# Designing an antibody Fv against Stage V sporulation protein S

The target is bacterial Stage V sporulation protein S: MDLIKVSATSRTSAVAGAIAGIFRERQSVNVQAIGASAVNQAVKALALARNYLAEDGYDVVGIPEFVDVEIDGNIRTAIRITVVQR

The starting Fv, numbered sequentially along each chain: VH: EVQLVESGGGVVQPGGSLRLSCVASGFTFKGNGINWVRQAPGKGLEWVAFVSSRNNLEYYAESVRGRFTISRDDSKNTVFLQMDSLRPEDTAIYYCAKKRRREGGYPEDLVFAHWGQGTLVTVSS VL: QSALTQPASVSGSPGQSITISCTGTTSDVLSLEVVSWYQQHPGKAPKAIIFDASKRPSGISNRFSGSKFGNTASLTISGLQAEDEADYYCAALGPIVKTLFGGGTKVTVL

Predicted starting complex, target first:
């Protein structure tokens, strides 16, 4: 499943376009963020992507989960949001 | 060249019905959602309804929900707005409008880049 | 009762610059990153002049510029000309495909 990593400095409209583009091709996508600011950007991007995908007739939702990821040899806790059609 | 042409406006009494049509050309109709936007005389723009490019998802402004029905016929490149239980405050020029879109996983343009010239609906006793 | 507040009117003399503000007033305004601006002359359909807060569609004069700061977007018209006399609307994204329009600003060229 494709994974989009979001940072605190990510532009929400750019992330939303990537979510929509991948979803149109594969009907699923994961969005992942570490830390409060990055999670805020990810959730805002998903809110915008719902508008993009409604143009195509998709009604999507995000399902958040905690996941552990390895970054530079260290385990970090991320939020991963799975985007699926409702 | 993208063109949107509205028709079906007219004068009706309160409680009456009208059906507007928007005929589209110059783009792949099936790949695009279409909006209705209205403008009451001397007033601003108000988004009314949207129908998606597939699965025919329909969205409405609260002011018209339950009274208006948007639909599309892809074989005729046409979007319809069925307006029932019309009220004097529904008096407006009704535009169909299309957003510009980019394909793939890239940012979308959420701007109404294409508008028809509108059709006038007057609801009065 | 627009979710986006614009001044009712703005005026200027030929050659001056004017600025029209557009302020989000409710939680319905999802993002000003995708604010668009429309120009409407009497009897005509609206025409998009700014999208994504600051970008111009092809064919739009660079006298039109857009910006945003906080919950306010701005349209600036520099080198004001008689043909700029029109109504101007901002628009932003609201909940689920809903487009929120400002109340409009009448620009008068003195």
């Amino acid at each position: 499943m494709d994974l989009i990593k979001v940072s605190a400095t990510s532009r929400t409209s750019a992330v939303a376009g990537a979510i929509a583009g991948i979803f149109r091709e594969r009907q699923s996508v994961n969005v992942q963020a570490i830390g409060a600011s990055a999670v805020n950007q990810a959730v805002k991007a998903l809110a915008l992507a719902r508008n993009y995908l409604a143009e195509d007739g998709y009604d999507v939702v995000g399902i958040p989960e905690f996941v552990d990821v390895e970054i530079d040899g260290n385990i970090r806790t991320a939020i991963r949001i799975t985007v699926v059609q409702r | 060249e993208v063109q949107l042409v509205e028709s079906g406006g007219g004068v009706v009494q309160p409680g009456g019905s009208l059906r507007l049509s928007c005929v589209a050309s110059g783009f792949t109709f099936k790949g695009n959602g279409i909006n209705w936007v209205r403008q009451a005389p001397g007033k601003g723009l108000e988004w009314v309804a949207f129908v998606s490019s597939r699965n025919n998802l329909e969205y409405y402004a609260e002011s018209v929900r339950g009274r208006f029905t948007i639909s599309r016929d892809d074989s005729k490149n046409t979007v319809f707005l069925q307006m029932d239980s019309l009220r004097p405050e529904d008096t407006a020029i009704y535009y169909c409008a299309k957003k510009r879109r980019r394909e793939g996983g890239y940012p979308e343009d959420l701007v109404f880049a294409h508008w028809g010239q509108g059709t006038l609906v007057t609801v009065s006793s | 009762q627009s979710a986006l507040t614009q001044p009712a009117s703005v005026s200027g003399s030929p050659g001056q610059s004017i600025t029209i503000s557009c302020t989000g007033t409710t939680s319905d305004v999802l993002s000003l990153e995708v604010v668009s601006w429309y120009q409407q002359h009497p009897g005509k359909a609206p025409k998009a002049i700014i999208f994504d807060a600051s970008k111009r569609p092809s064919g739009i004069s660079n006298r039109f510029s857009g910006s945003k700061f906080g919950n306010t977007a701005s349209l600036t018209i520099s080198g004001l000309q008689a043909e700029d006399e029109a109504d101007y609307y901002c628009a932003a994204l609201g909940p689920i495909v809903k487009t929120l329009f400002g109340g409009g600003t009448k620009v008068t060229v003195l």

All structures and effects on binding here are computed predictions, not measurements.

## VH Glu108Tyr and VL Leu93Pro

VH Glu108 forms a salt bridge with target Arg24 and touches Tyr52, while VL Leu93 rests on target Leu48 and Asn51. Would these substitutions likely compromise the binder's hold?

Unlikely; the hold is predicted to tighten, making this design the incumbent, the best so far. VH Tyr108 lies against target Glu55 and Asp56, and VL Pro93 keeps target Leu48. The backbones of VL Gly94 and Ile96 replace that of Val97 in hydrogen bonding to target Asn51. Proline may favorably reshape its loop, though either substitution could be responsible.

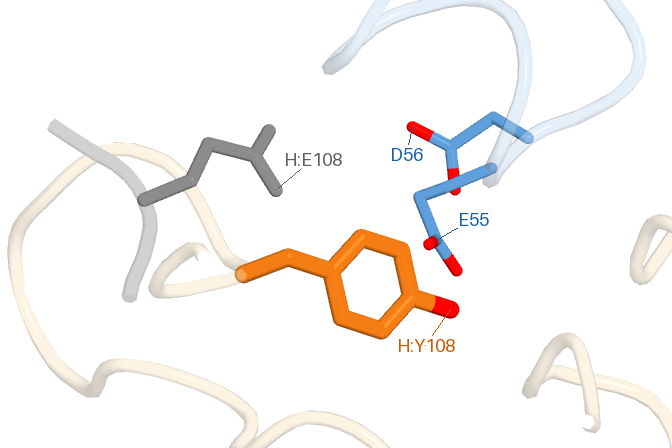
VH Glu108Tyr by target Glu55 and Asp56, with the old binder overlaid on the new pose (old side chain gray, new orange, target blue). Throughout, dashed lines are the polar contacts of just the one model drawn; some don't hold up in repeat predictions, and the text doesn't count them.

## VH Arg54Trp and VH Pro107Ala

VH Arg54 hydrogen bonds to target Tyr58, and VH Pro107 leans on target Arg24. True or false: this pair would boost affinity?

False; predicted affinity goes down, and the incumbent stays. VH Trp54 shifts to target Asp56 and Gly57, and VH Ala107 to target Tyr52. The cost may lie in lost hydrogen bonds, to target Tyr58 and between VL Gly94 and target Asn51.

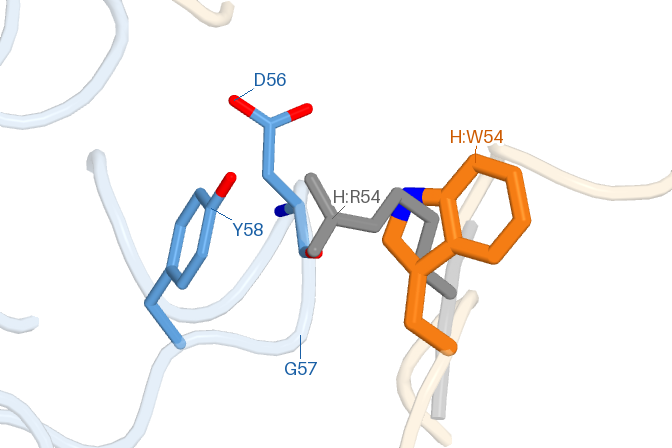
VH Arg54Trp with target Asp56, Gly57 and Tyr58.

## VL Val34Glu and VL Pro93Ala

VL Val34 grazes target Ser13 and Tyr52, and VL Pro93 sits on target Leu48. In the model, do these substitutions tighten or loosen the complex?

They loosen it and are dropped. VL Glu34 hydrogen bonds to target Tyr52 and meets Leu48, which VL Ala93 only brushes. A charge beside this leucine, or losing proline's rigidity, may outweigh the new bond.

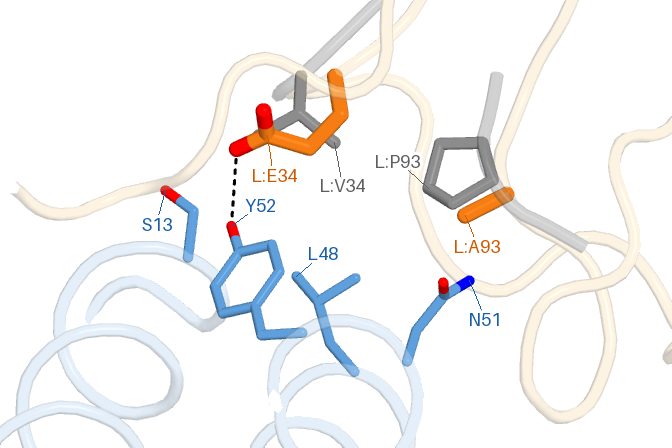
VL Val34Glu and Pro93Ala with target Ser13, Leu48, Asn51 and Tyr52.

## VH Tyr108Val and VL Val97Asn

VH Tyr108 contacts target Glu55 and Asp56, while VL Val97 skims target Asn51, Ala54 and Glu55. Would replacing them likely weaken the hold?

Unlikely; the modelled hold tightens, and both substitutions are kept. VH Val108 still meets target Glu55, and VH Arg101 gains a salt bridge to target Asp56, perhaps because valine leaves more room. VL Asn97 settles on target Ala54 and bonds through its backbone to target Asn51, which may also help.

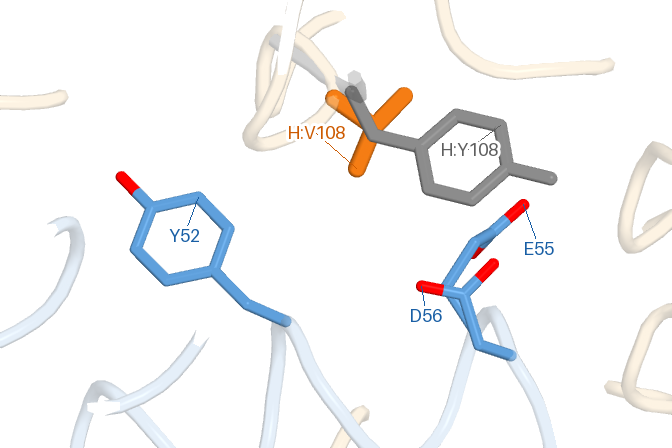
VH Tyr108Val with target Tyr52, Glu55 and Asp56.

## VL Leu32Met and VL Ile96Leu

VL Leu32 has no consistent target contact, and VL Ile96 touches target Arg50. True or false: these substitutions would raise affinity?

True; predicted affinity goes up, giving a new incumbent. Neither new residue steadily touches the target, so the contacts do not explain the gain.

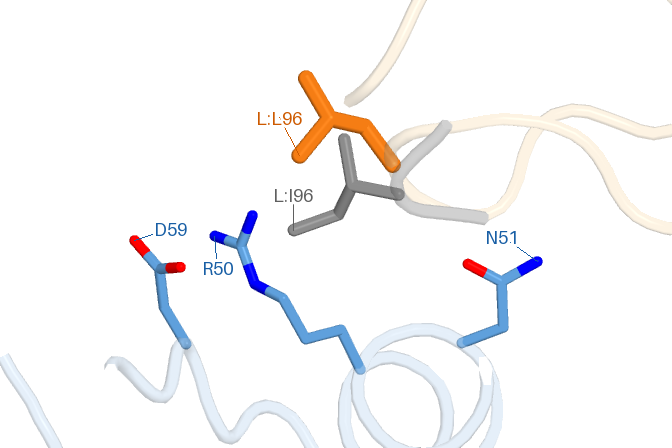
VL Ile96Leu with target Arg50, Asn51 and Asp59.

## VH Ser52Asn and VH Val108Phe

VH Ser52 brushes target Ala54, Glu55 and Gly57, and VH Val108 rests on target Glu55. Does the modelled complex tighten or loosen with this pair?

It loosens, so the incumbent stands. VH Asn52 bonds to the target backbone at Ala54 and Glu55, but VH Ser53 loses its bonds to target Glu55. VH Phe108 makes only glancing contacts. Either larger side chain may fit poorly.

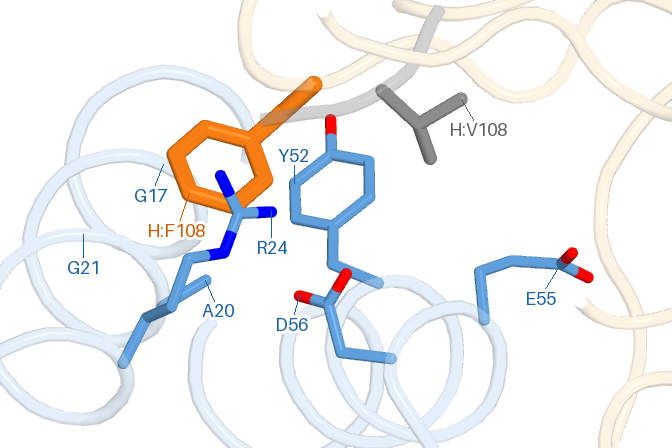
VH Val108Phe with target residues including Arg24, Tyr52, Glu55 and Asp56.

## VH Ser53Gly and VL Pro93Lys

VH Ser53 bonds to the backbone of target Glu55 through both backbone and side chain, and VL Pro93 contacts target Leu48. Would these substitutions likely compromise the hold?

Yes, severely in the prediction, and neither is kept. VH Gly53 retains only the backbone bond, while VL Lys93 leaves target Leu48 to bond with Asn51. Looser loops and lost nonpolar packing are plausible causes.

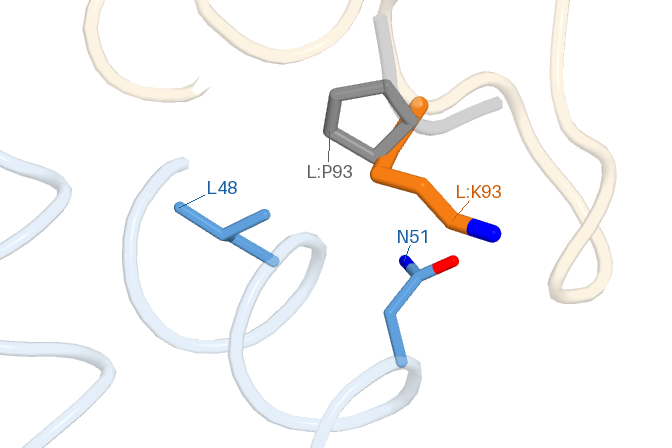
VL Pro93Lys with target Leu48 and Asn51.

## VH Ser52Tyr and VL Glu33Gln

VH Ser52 lightly touches target Ala54, Glu55 and Gly57, while VL Glu33 contacts target Thr12 and hydrogen bonds to Ser13. True or false: this pair would improve affinity?

False; predicted affinity falls sharply, and the incumbent remains. VH Tyr52 lies along target Glu55 to Gly57, and VH Ser53 again loses its bonds, suggesting that bulk at VH 52 displaces its neighbor. VL Gln33 keeps the bond to the backbone of target Ser13 but loses the one to its side chain.

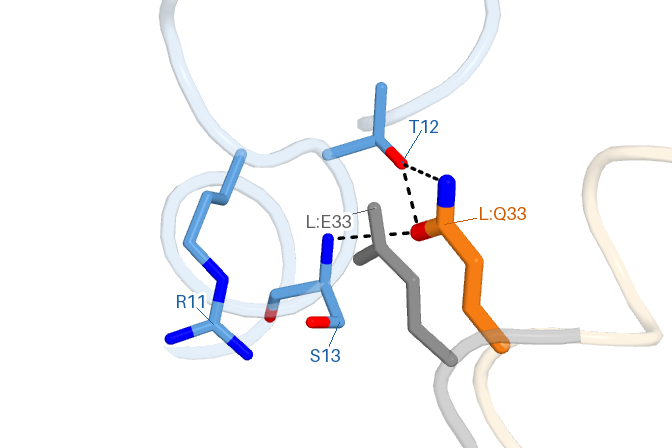
VL Glu33Gln with target Arg11, Thr12 and Ser13.

## VH Pro107Trp and VL Glu33Val

VH Pro107 sits against target Gly17 and Tyr52, and VL Glu33 engages target Thr12 and Ser13. In the model, does replacing them tighten or loosen the complex?

It loosens the complex, and the design is set aside. VH Trp107 keeps only target Gly17. VL Val33 has no polar side chain to bond with target Ser13, which probably contributes.

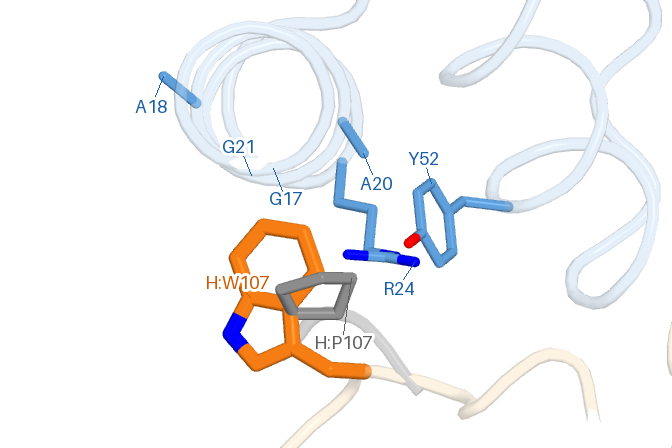
VH Pro107Trp with target residues including Gly17, Arg24 and Tyr52.

## VH Ser53Pro and VH Asn55Ser

VH Ser53 and Asn55 hydrogen bond to the target backbone at Glu55 and Gly57, respectively. Would these substitutions likely undermine the hold?

Unlikely; the predicted hold tightens, and this becomes the incumbent. Those bonds vanish, but VH Pro53 nestles against target Glu55 and Asp56. VH Asn56 and Arg101 now bond to the target backbone at Gly57 and Glu55, and the VH Tyr106 backbone bonds to target Arg24. The rearranged network appears to repay the loss.

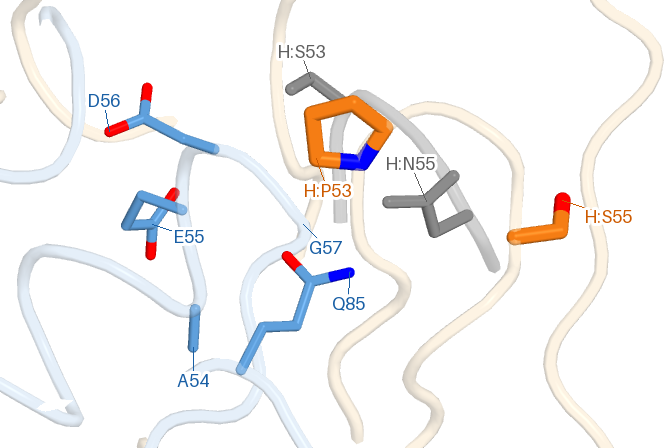
VH Ser53Pro and Asn55Ser with target residues including Glu55, Asp56 and Gly57.

## VH Pro107Leu and VL Asn97Tyr

VH Pro107 covers target Gly17, Ala20, Gly21 and Tyr52, while VL Asn97 touches target Ala54 and bonds to Glu55. True or false: this pair would boost affinity?

False; computed affinity drops, and both are discarded. VH Leu107 trades target Tyr52 for Arg24. VL Tyr97 contacts target Asn51 and Ala54 without the Glu55 bond, and VL Glu33 loses its bond to the backbone of target Thr12. These polar losses may explain the decline.

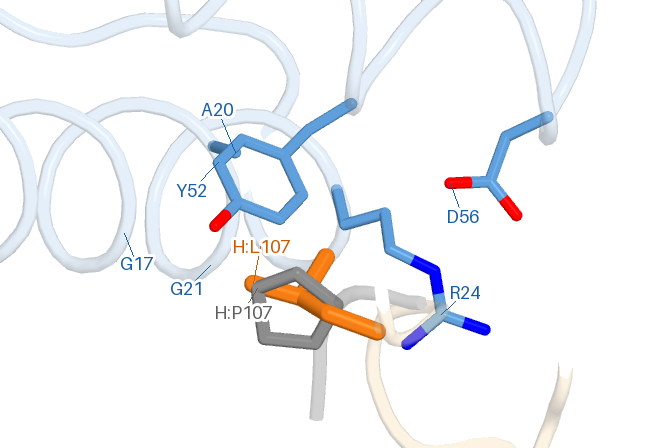
VH Pro107Leu with target residues including Gly17, Ala20, Gly21 and Arg24.

## VH Leu57Gln and VH Leu110Val

VH Leu57 lies on target Ala54, Gly57 and Asp59, and VH Leu110 on target Tyr52. Do these substitutions tighten or loosen the modelled complex?

They loosen it greatly, leaving the incumbent in place. VH Gln57 bonds to the backbone of target Tyr58, and VH Val110 still reaches target Tyr52. However, VH Arg54, Arg101 and Gly105 lose hydrogen bonds to the target, suggesting that one or both leucines help position the loops.

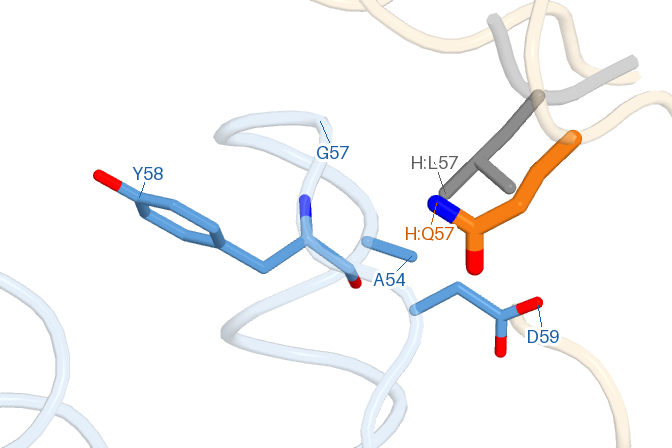
VH Leu57Gln with target Ala54, Gly57, Tyr58 and Asp59.

## VH Gly31Leu and VH Pro107Ala

VH Gly31 grazes target Glu55, and VH Pro107 contacts target Gly17, Ala20, Gly21 and Tyr52. Would this pair likely compromise the hold?

Unlikely; the predicted hold stays about the same, and the incumbent is retained. VH Leu31 remains peripheral, and VH Ala107 only skims target Arg24. VH Val108 picks up target Tyr52, perhaps offsetting the lost proline contacts.

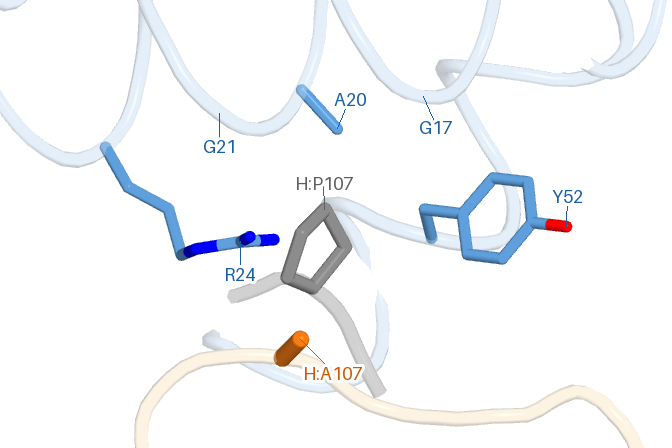
VH Pro107Ala with target Gly17, Ala20, Gly21, Arg24 and Tyr52.

## VH Gly105Glu and VH Leu110Trp

The VH Gly105 backbone bonds to target Arg24, and VH Leu110 touches target Tyr52. True or false: these substitutions would increase affinity?

False; predicted affinity decreases, and neither carries forward. VH Trp110 adds contact with target Asn51, but VH Glu105 has no steady partner, and VH Tyr106 also releases target Arg24. Either substitution may distort this loop, CDR-H3.

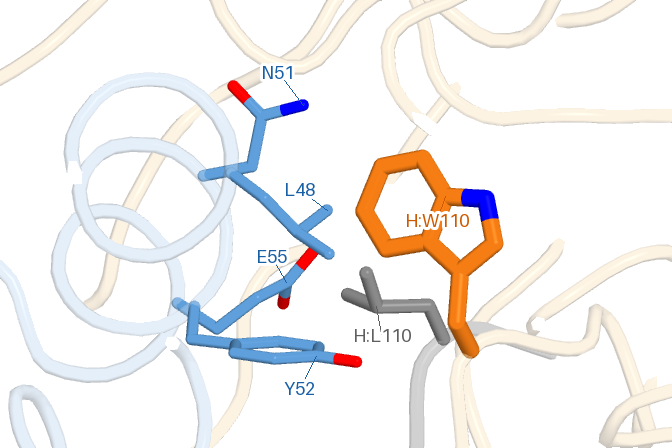
VH Leu110Trp with target Leu48, Asn51, Tyr52 and Glu55.

## VH Gly33Arg and VH Pro53Thr

VH Gly33 just reaches target Glu55, and VH Pro53 rests on target Glu55 and Asp56. In the model, does this pair tighten or loosen the complex?

It loosens it greatly, and the incumbent stays. The binder cannot be placed reliably on the target, so contacts offer no explanation.

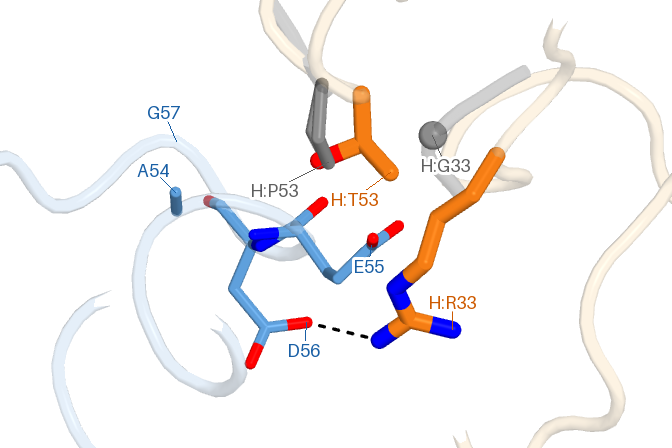
VH Pro53Thr and Gly33Arg with target Ala54, Glu55, Asp56 and Gly57.

## Which design comes out best?

The last incumbent carries VH Ser53Pro, Asn55Ser and Glu108Val, with VL Leu32Met, Leu93Pro, Ile96Leu and Val97Asn. It is predicted to bind far better than the start, through a confidently modelled interface.

Its sequence: VH: EVQLVESGGGVVQPGGSLRLSCVASGFTFKGNGINWVRQAPGKGLEWVAFVSPRSNLEYYAESVRGRFTISRDDSKNTVFLQMDSLRPEDTAIYYCAKKRRREGGYPVDLVFAHWGQGTLVTVSS VL: QSALTQPASVSGSPGQSITISCTGTTSDVLSMEVVSWYQQHPGKAPKAIIFDASKRPSGISNRFSGSKFGNTASLTISGLQAEDEADYYCAAPGPLNKTLFGGGTKVTVL

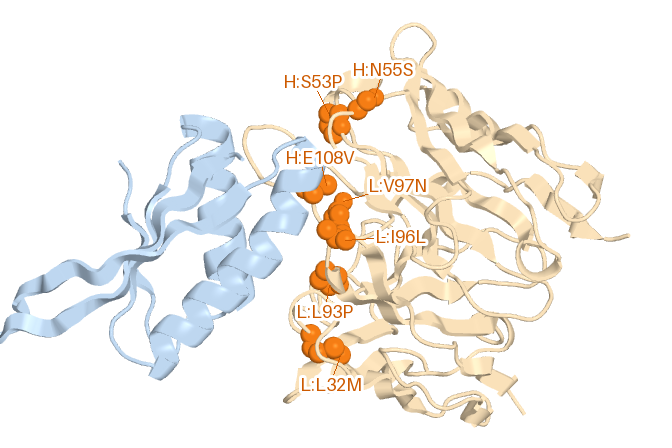
The final complex, with the target pale blue, the binder pale orange and side chains that differ from the start as orange spheres.

## What does this target want from a binder?

Because the substitutions come in pairs, preferences at single positions are inferences.

Along target Ala54 to Asp59, the predictions favor nonpolar packing from VH Phe50, Pro53, Leu57 and Val108, with hydrogen bonds from VH Arg54, VH Asn56 and VL Asn97. Positive VH Lys99 and Arg101 pair with target Glu55 and Asp56.

Target Leu48 and Tyr52 suit modest hydrophobic side chains, namely VL Val34, VL Pro93 and VH Leu110. Target Thr12 and Ser13 suit the hydrogen-bond-accepting carboxylate of VL Glu33. The backbones of VH Gly105 and Tyr106 hold target Arg24, and that of VL Gly94 holds target Asn51.

The predictions disfavor designs that enlarge VH Ser52, put bulky residues at VH 107, add charge near target Leu48, or replace VL Glu33 or VH Leu110. They favor judging a substitution by the whole network, since a new contact often comes with bonds lost elsewhere.